Changes to a minibinder against a PTS EIIB domain protein

Target, a PTS EIIB type-3 domain-containing protein from Erysipelotrichaceae: MIRIAISCGEGFSSGFLANRLEQEVKDHHLEDRASFIRIPYINLAARQNEVDIAMVMPHIEWKVRADKTQYRIPLYVIPFKVMIKPTVEDYIEDAEDILKLANGKGGRVRFPEEKRTADVTRLCSHRKWLAERSEKQ

Starting design, an 80-residue minibinder: SMYEEAARLLRELVKEVRKVKNIEEWDAYMAKNSHRFDDTVDIALSLAYPKLEEGASQEEMVEAGMEYLEKFFEEIEKMQ

Here is the predicted structure of the unmutated complex.
């Protein structure tokens, strides 16, 4: 089971996302695969031991750029379109793949194809997006 | 409605953001101003800002943020 923080400032959209994902874990019977908790970004460093990975909402990427904290866990800035449409399975797949890519190292991790968060347009997990590209070649 | 207020505020904030010249000024703008609005508007504005680098008009920047607001409020209604 992967313990995932949804990390944001404070506000309505981040609470909604975290609640949606927790409900989808139950609805899709994925409790053995993942848990989601909301951790406001200001508290992330102090609470990083509660989770295996932080998925940070994209509108606070500016905070991530300014942050000098040496995190023990990986941080992944969620692309805007992923935040809106993808299912809980897509989030779990991204978390699994980011953890693998981080290979035990903390701090911000990017998928190699995702140079700028704002330019990412996929509507599914990175894993599914790669598979679609491979099938077309 | 929450949607209408968010949309109105987004249009006003885009005017401010069009004065931002680089990522360092964007980060400073957000550090100073993000408390003025809910993260729903923050997200919409954060989608609008990168369009400025592409030479987008004010209307094009607003459209980018409005796509998020429309989709977000649609999703919220489905879950209620």
């Amino acid at each position: 089971m992967i313990r995932i923080a949804i990390s944001c400032g404070e506000g309505f959209s981040s609470g909604f996302l975290a609640n949606r994902l927790e409900q989808e874990v139950k609805d899709h019977h994925l409790e053995d695969r993942a848990s989601f908790i909301r951790i406001p970004y200001i508290n992330l460093a102090a609470r990083q031991n509660e989770v295996d990975i932080a998925m940070v909402m994209p509108h606070i990427e500016w905070k991530v750029r300014a942050d000098k904290t040496q995190y023990r866990i990986p941080l992944y800035v969620i692309p805007f379109k992923v935040m809106i449409k993808p299912t809980v399975e897509d989030y779990i797949e991204d978390a699994e793949d980011i953890l693998k890519l981080a290979n035990g190292k903390g701090g911000r991790v990017r998928f190699p194809e995702e140079k700028r968060t704002a330019d990412v347009t996929r509507l599914c997990s990175h894993r599914k997006w790669l598979a679609e590209r491979s099938e077309k070649q | 409605s929450m949607y209408e207020e968010a949309a109105r505020l987004l249009r006003e904030l885009v005017k401010e953001v069009r004065k931002v010249k680089n990522i360092e000024e964007w980060d400073a703008y957000m550090a100073k101003n993000s408390h003025r609005f809910d993260d729903t508007v923050d997200i919409a504005l954060s989608l609008a800002y990168p369009k400025l680098e592409e030479g987008a008009s004010q209307e094009e920047m607003v459209e980018a943020g409005m796509e998020y607001l429309e989709k977000f409020f649609e999703e919220i209604e489905k879950m209620q």

The site included a target loop running from G9 to S13, the aromatic residues F16, H59, W62 and F80, and the arginines R65 and R116. Binder helix 2 faced target W62 and R65, helix 3 ran from the loop past H59 and F80 to R116, and helix 4 covered F12 and F16. All complexes described here were modeled, so the contacts and binding outcomes are predictions rather than measurements. Each candidate was built on and compared with the reference, meaning the best design up to that point, and all changes were in the binder.

Relative to the starting design, D38S/Y68W seemed to leave predicted complex formation unaffected. In the loop before helix 3, serine gave up the contacts D38 had made with target F12, including a backbone hydrogen bond. On helix 4, tryptophan lost the tyrosine's hydrogen bond to target S13 but reached M83 as well as I84. The added nonpolar contact may have offset the losses. The reference stayed as it was.

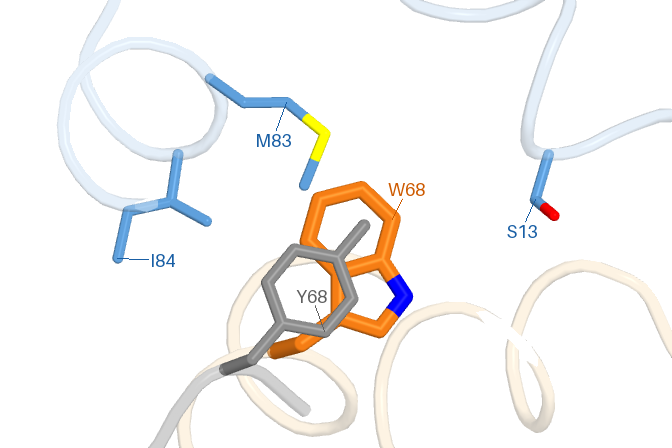
Y68W near target S13, M83 and I84, with the old side chain gray, the new one orange and target residues blue. Throughout, dashed lines are the polar contacts of just the one model drawn; the description keeps to bonds found in a majority of the models.

When T40L/I76Y was introduced, the complex was predicted to be tighter. On helix 3, leucine lacked the threonine's hydroxyl but hydrogen bonded to target S13 through the backbone, while binder Y68 lost its bond to that serine. On helix 4, Y76 met target F12 and F16 as isoleucine had, and an aromatic ring plausibly suited those phenylalanines better. Neither change was tested alone, and both were carried forward.

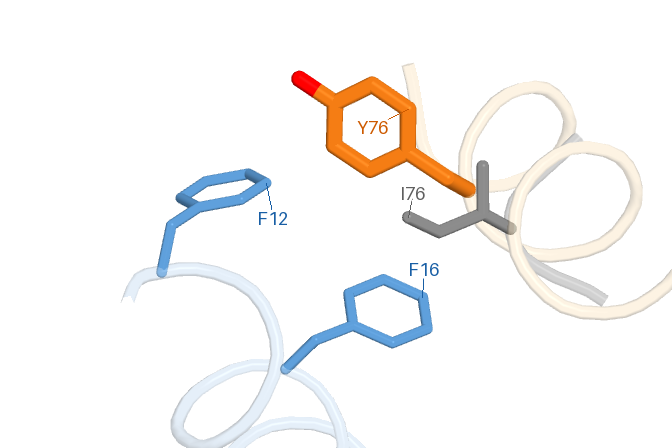
I76Y beside target F12 and F16.

Under E5R/Y68F, predicted affinity moved sharply downward, and the binder could not be placed reliably. E5 on helix 1 had made no steady target contact, and Y68 had rested against target I84. A distant charge reversal and the loss of a hydroxyl did not readily explain so large a drop. Neither was kept.

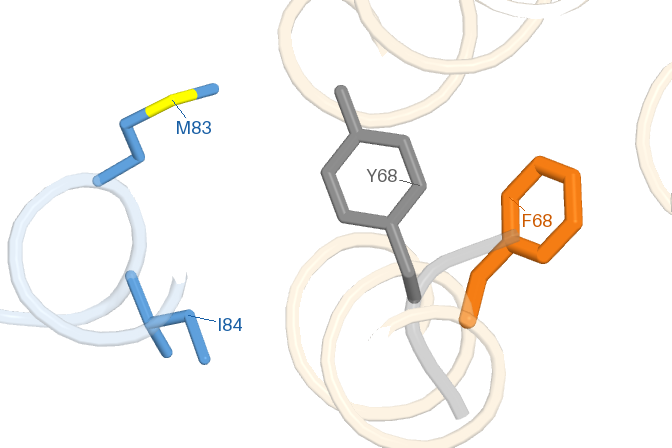
Y68F near target M83 and I84.

In the model, I23E/A31E seemed to hurt binding, and the pair was set aside. Both positions lay on helix 2. E23 kept the isoleucine's contact with target R65 and added a salt bridge, while E31 touched target W62 as alanine had. Placing a carboxylate against the largely nonpolar indole may have cost more than the bridge gained.

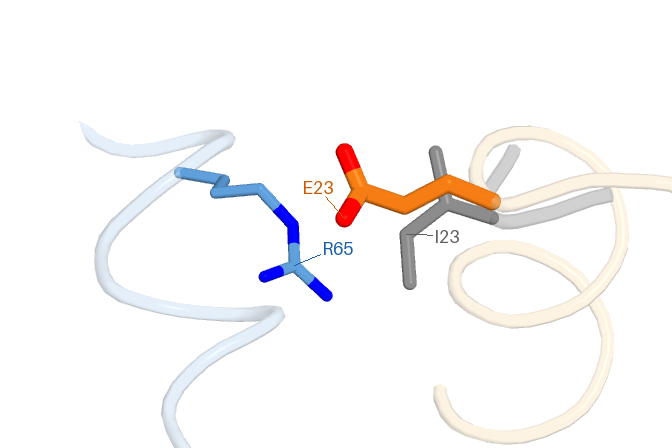
I23E beside target R65.

With M30T/D39L, predicted affinity fell steeply, and no dependable binding arrangement emerged. M30 had lain against target W62, which a short threonine might struggle to reach. D39, at the start of helix 3, had hydrogen bonded to target S13 and S14 and touched G11 and H59. A leucine side chain could not accept hydrogen bonds in that polar spot. The reference was retained.

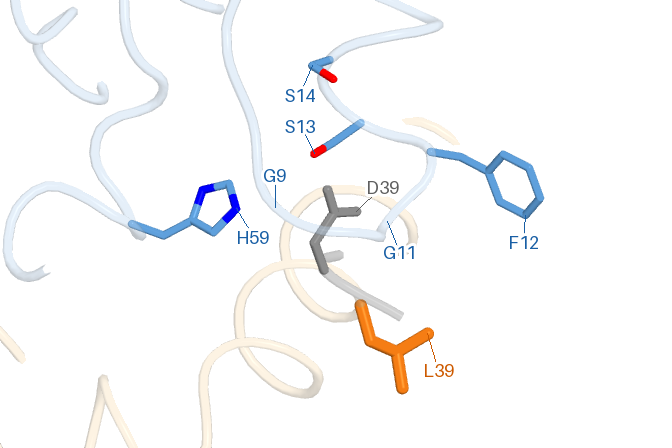
D39L among target G9, G11, F12, S13, S14 and H59.

Relative to the reference, D27E/E53I was predicted to strongly disfavor complex formation and was dropped. E27 preserved the aspartate's contact with target W62 and its salt bridge to R65. At the far end of helix 3, isoleucine lost the E53 salt bridge to target R116. That was the most obvious cost, though binder I23, L40 and S46 also lost contacts, suggesting a wider shift.

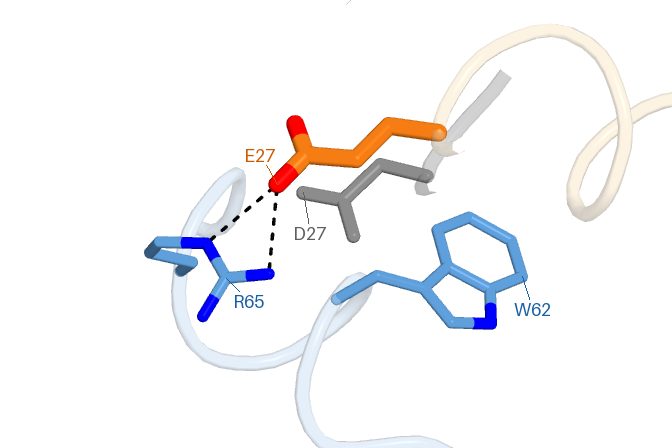
D27E beside target W62 and R65.

When I23Y/S46N was introduced, the modeled complex was weaker, and the reference stood. Position 23 left target R65 for R116, and binder M30 came off target W62. In the middle of helix 3, serine had touched both target H59 and F80, whereas asparagine reached only F80. The larger residues may have disturbed how the two helices sat.

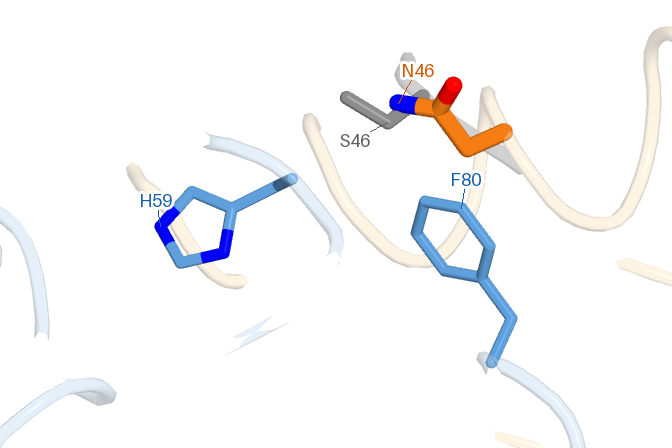
S46N near target H59 and F80.

Under S34T/E53Q, predicted affinity dropped a long way and the binder's position became uncertain, so neither change was kept. S34 on helix 2 had only grazed target W62. Glutamine at 53 retained the glutamate's shape without its charge, presumably weakening the pairing with target R116, though the branched threonine could also have contributed.

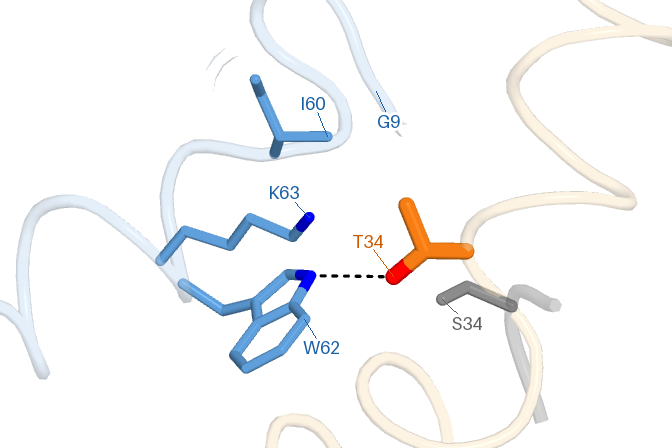
S34T near target G9, I60, W62 and K63.

L40N/S46L seemed to hurt predicted binding badly and was discarded, with no trustworthy complex to inspect. L40 had bonded to target S13 through its backbone, which asparagine could in principle also do. Leucine at 46 may have been too bulky for the space serine occupied between target H59 and F80.

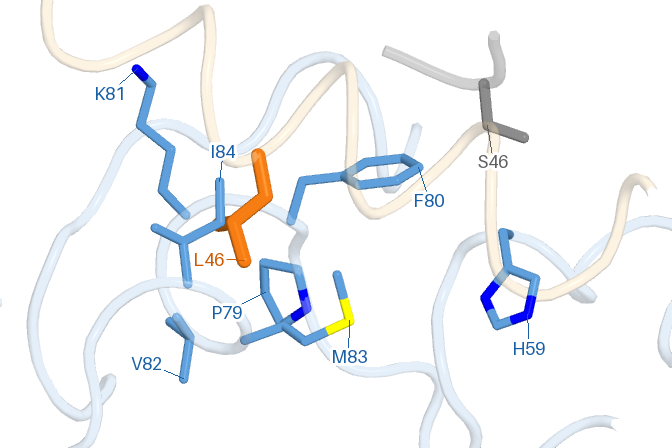
S46L, overlaid on the reference pose, near target H59 and P79 through I84.

With S46R/L47Q, predicted affinity fell heavily, and the model did not settle on a binding mode. Arginine put a long, charged side chain where serine had met target H59 and F80, and glutamine replaced a nonpolar contact with F80. Both looked poorly suited to this aromatic patch, and neither was retained.

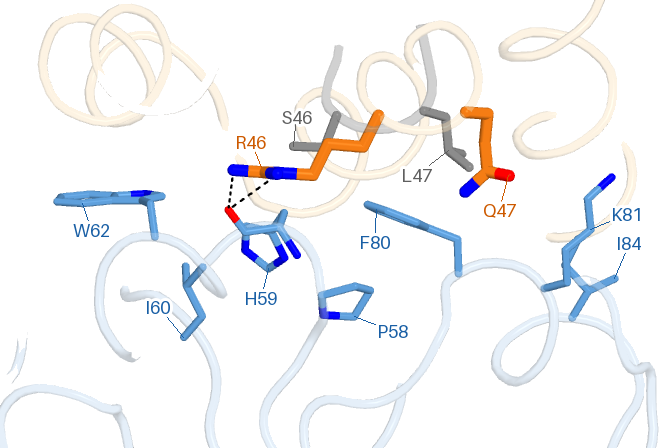
S46R/L47Q near target H59, I60, W62, F80 and I84.

Relative to the reference, W26Y/M66I appeared to greatly disfavor formation of the modeled complex and was not adopted. Position 26 on helix 2 only brushed target R65 before and after, and position 66 on helix 4 had no steady target contact. Elsewhere, binder L40 lost its bond to target S13, and binder E75 left target F16. Altered packing within the binder was a possible cause that the contacts could not confirm.

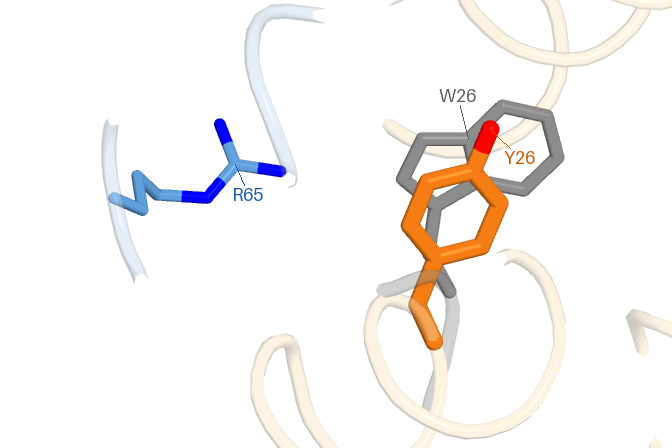
W26Y near target R65.

When E53Q/E75D was introduced, the predicted complex was weaker. D75 on helix 4 stayed against target F16 and gained a salt bridge to R20, while Q53 lost the bridge to target R116 and scarcely reached it. The new ion pair apparently did not make up for the old one, and the reference remained.

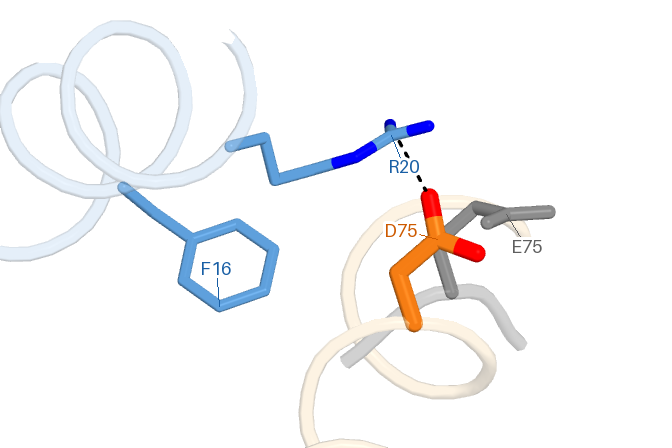
E75D beside target F16 and R20.

Under S34Y/D39L, computed affinity moved far downward, with no reliable placement of the binder. Tyrosine added bulk where serine had just skimmed target W62, and leucine again removed the carboxylate beside target S13 and S14. The recurrence suggested that D39 mattered, although D39L was never tested alone. The pair was dropped.

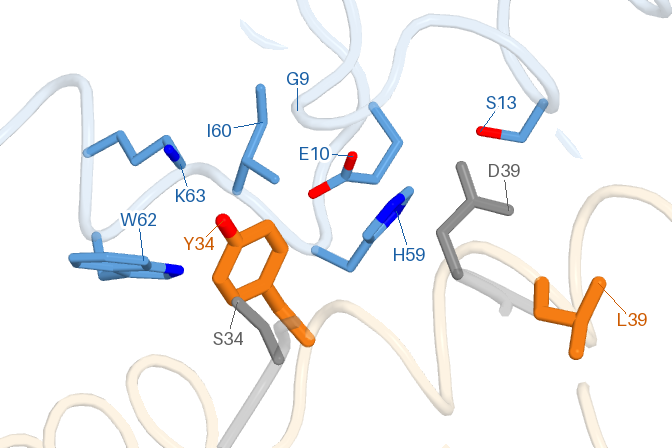
S34Y/D39L near target G9, E10, S13, H59 and W62.

D27F/M66I seemed very harmful to predicted binding and left the complex poorly defined. Phenylalanine might have met target W62 but could not replace the D27 salt bridge to R65. M66I had already appeared in another much weaker candidate, so the loss could not be assigned to position 27 alone. Neither change was kept.

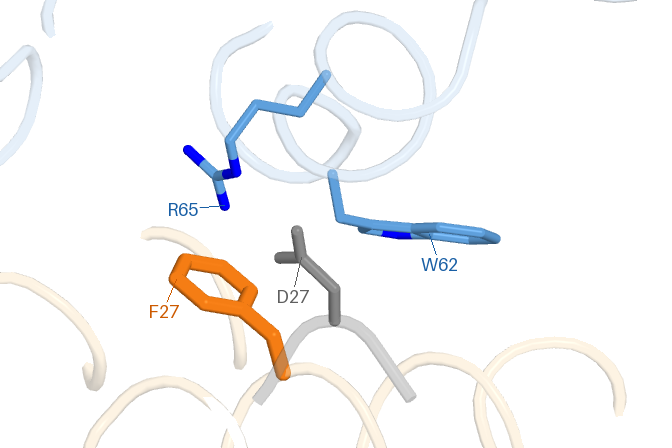
D27F, overlaid on the reference pose, near target W62 and R65.

With D42G/P50M, predicted affinity rose, and both helix 3 changes entered the reference. Proline had touched only target A118, whereas methionine also reached F80 and restored a backbone NH to the helix. Glycine nearly gave up the aspartate's contact with target H59, perhaps leaving room for a closer fit. Binder D39 gained a backbone-to-backbone hydrogen bond with target E10, and binder I43 reached target M83, while binder D38 lost its bond to target F12.

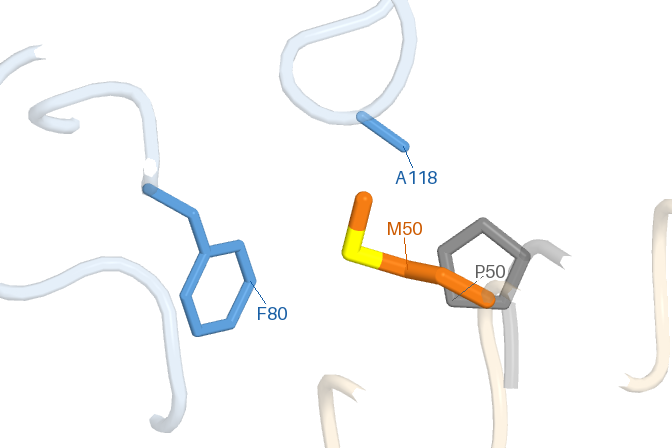
P50M beside target F80 and A118.

Relative to this new reference, L40Q/I43G was predicted to strongly disfavor complex formation and was set aside. Q40 still hydrogen bonded to target S13, but glycine stripped out the helix 3 side chain that had contacted target H59, F80 and M83. Binder Y68 picked up the latter two, apparently without compensating. A gap at the center of the interface was a likely cause.

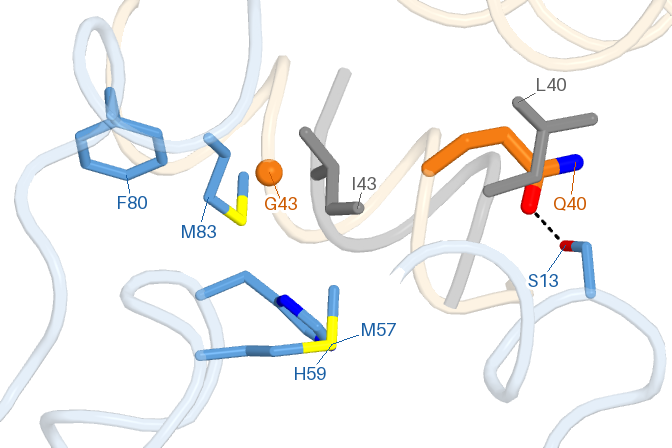
L40Q/I43G near target S13, M57, H59, F80 and M83.

When M30D/G42S was introduced, the modeled complex was much weaker, and the reference stood. D30 kept contact with target W62 and added a hydrogen bond, and S42 touched target H59 more fully than glycine had. However, binder D39 lost its bonds to the backbone of target G9 and E10. Burying a charge in place of methionine, or displacing D39, may have outweighed the new contacts.

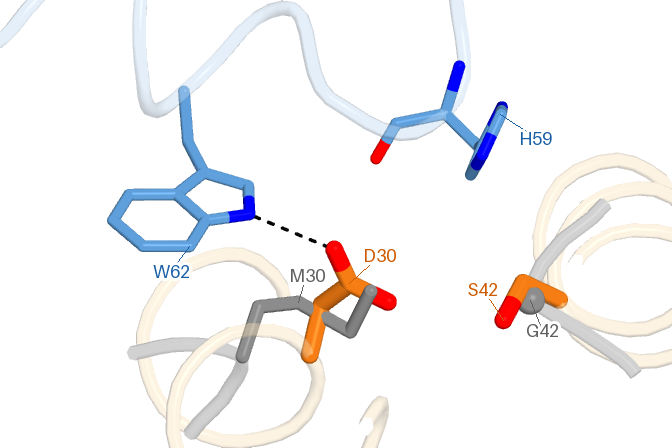
M30D/G42S beside target H59 and W62.

Under I23E/Q58E, predicted affinity moved upward, and both changes were kept. E23 again added a salt bridge to target R65, while position 58 on helix 4 had no steady target contact in either form. Binder S34 and F73 gained contacts with target W62 and F12 respectively, and binder I43 left target M83. The result made A31E the likelier culprit in I23E/A31E, though the reference had changed in between.

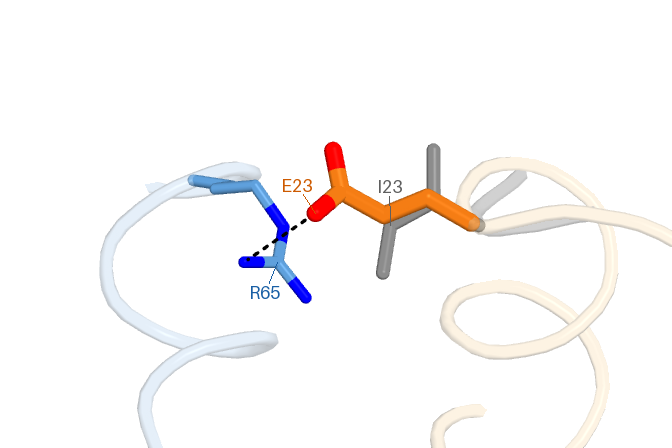
I23E next to target R65.

The best design overall carried I23E/T40L/D42G/P50M/Q58E/I76Y. It had a confidently modeled interface and was predicted to bind far better than the starting design.

Final design: SMYEEAARLLRELVKEVRKVKNEEEWDAYMAKNSHRFDDLVGIALSLAYMKLEEGASEEEMVEAGMEYLEKFFEEYEKMQ

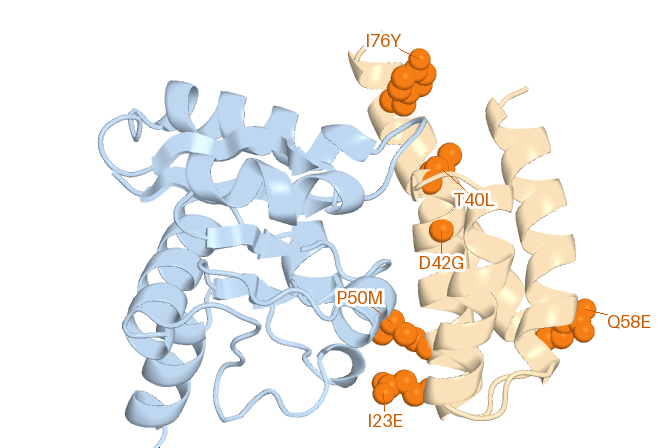
The final complex, with the target pale blue, the binder pale orange and side chains differing from the start as orange spheres.

Overall, the predictions favored acidic binder residues facing the target's arginines, with E23 and D27 at R65 and E53 at R116, and an aspartate at 39 against the loop beginning at target G9. They favored nonpolar or aromatic cover elsewhere: binder M30 and A31 on target W62, I43 on H59, L47 and M50 on F80, and F72 and Y76 on F12 and F16. The best design also had leucine at 40 and small residues at 34, 42 and 46.

Because changes came in pairs, these preferences remained inferences. The predictions argued against removing the charge at 27, 39 or 53, enlarging 34 or 46, reducing 43 to glycine, placing acids at 30 or 31, and altering W26 and M66, despite their minimal contact with the target.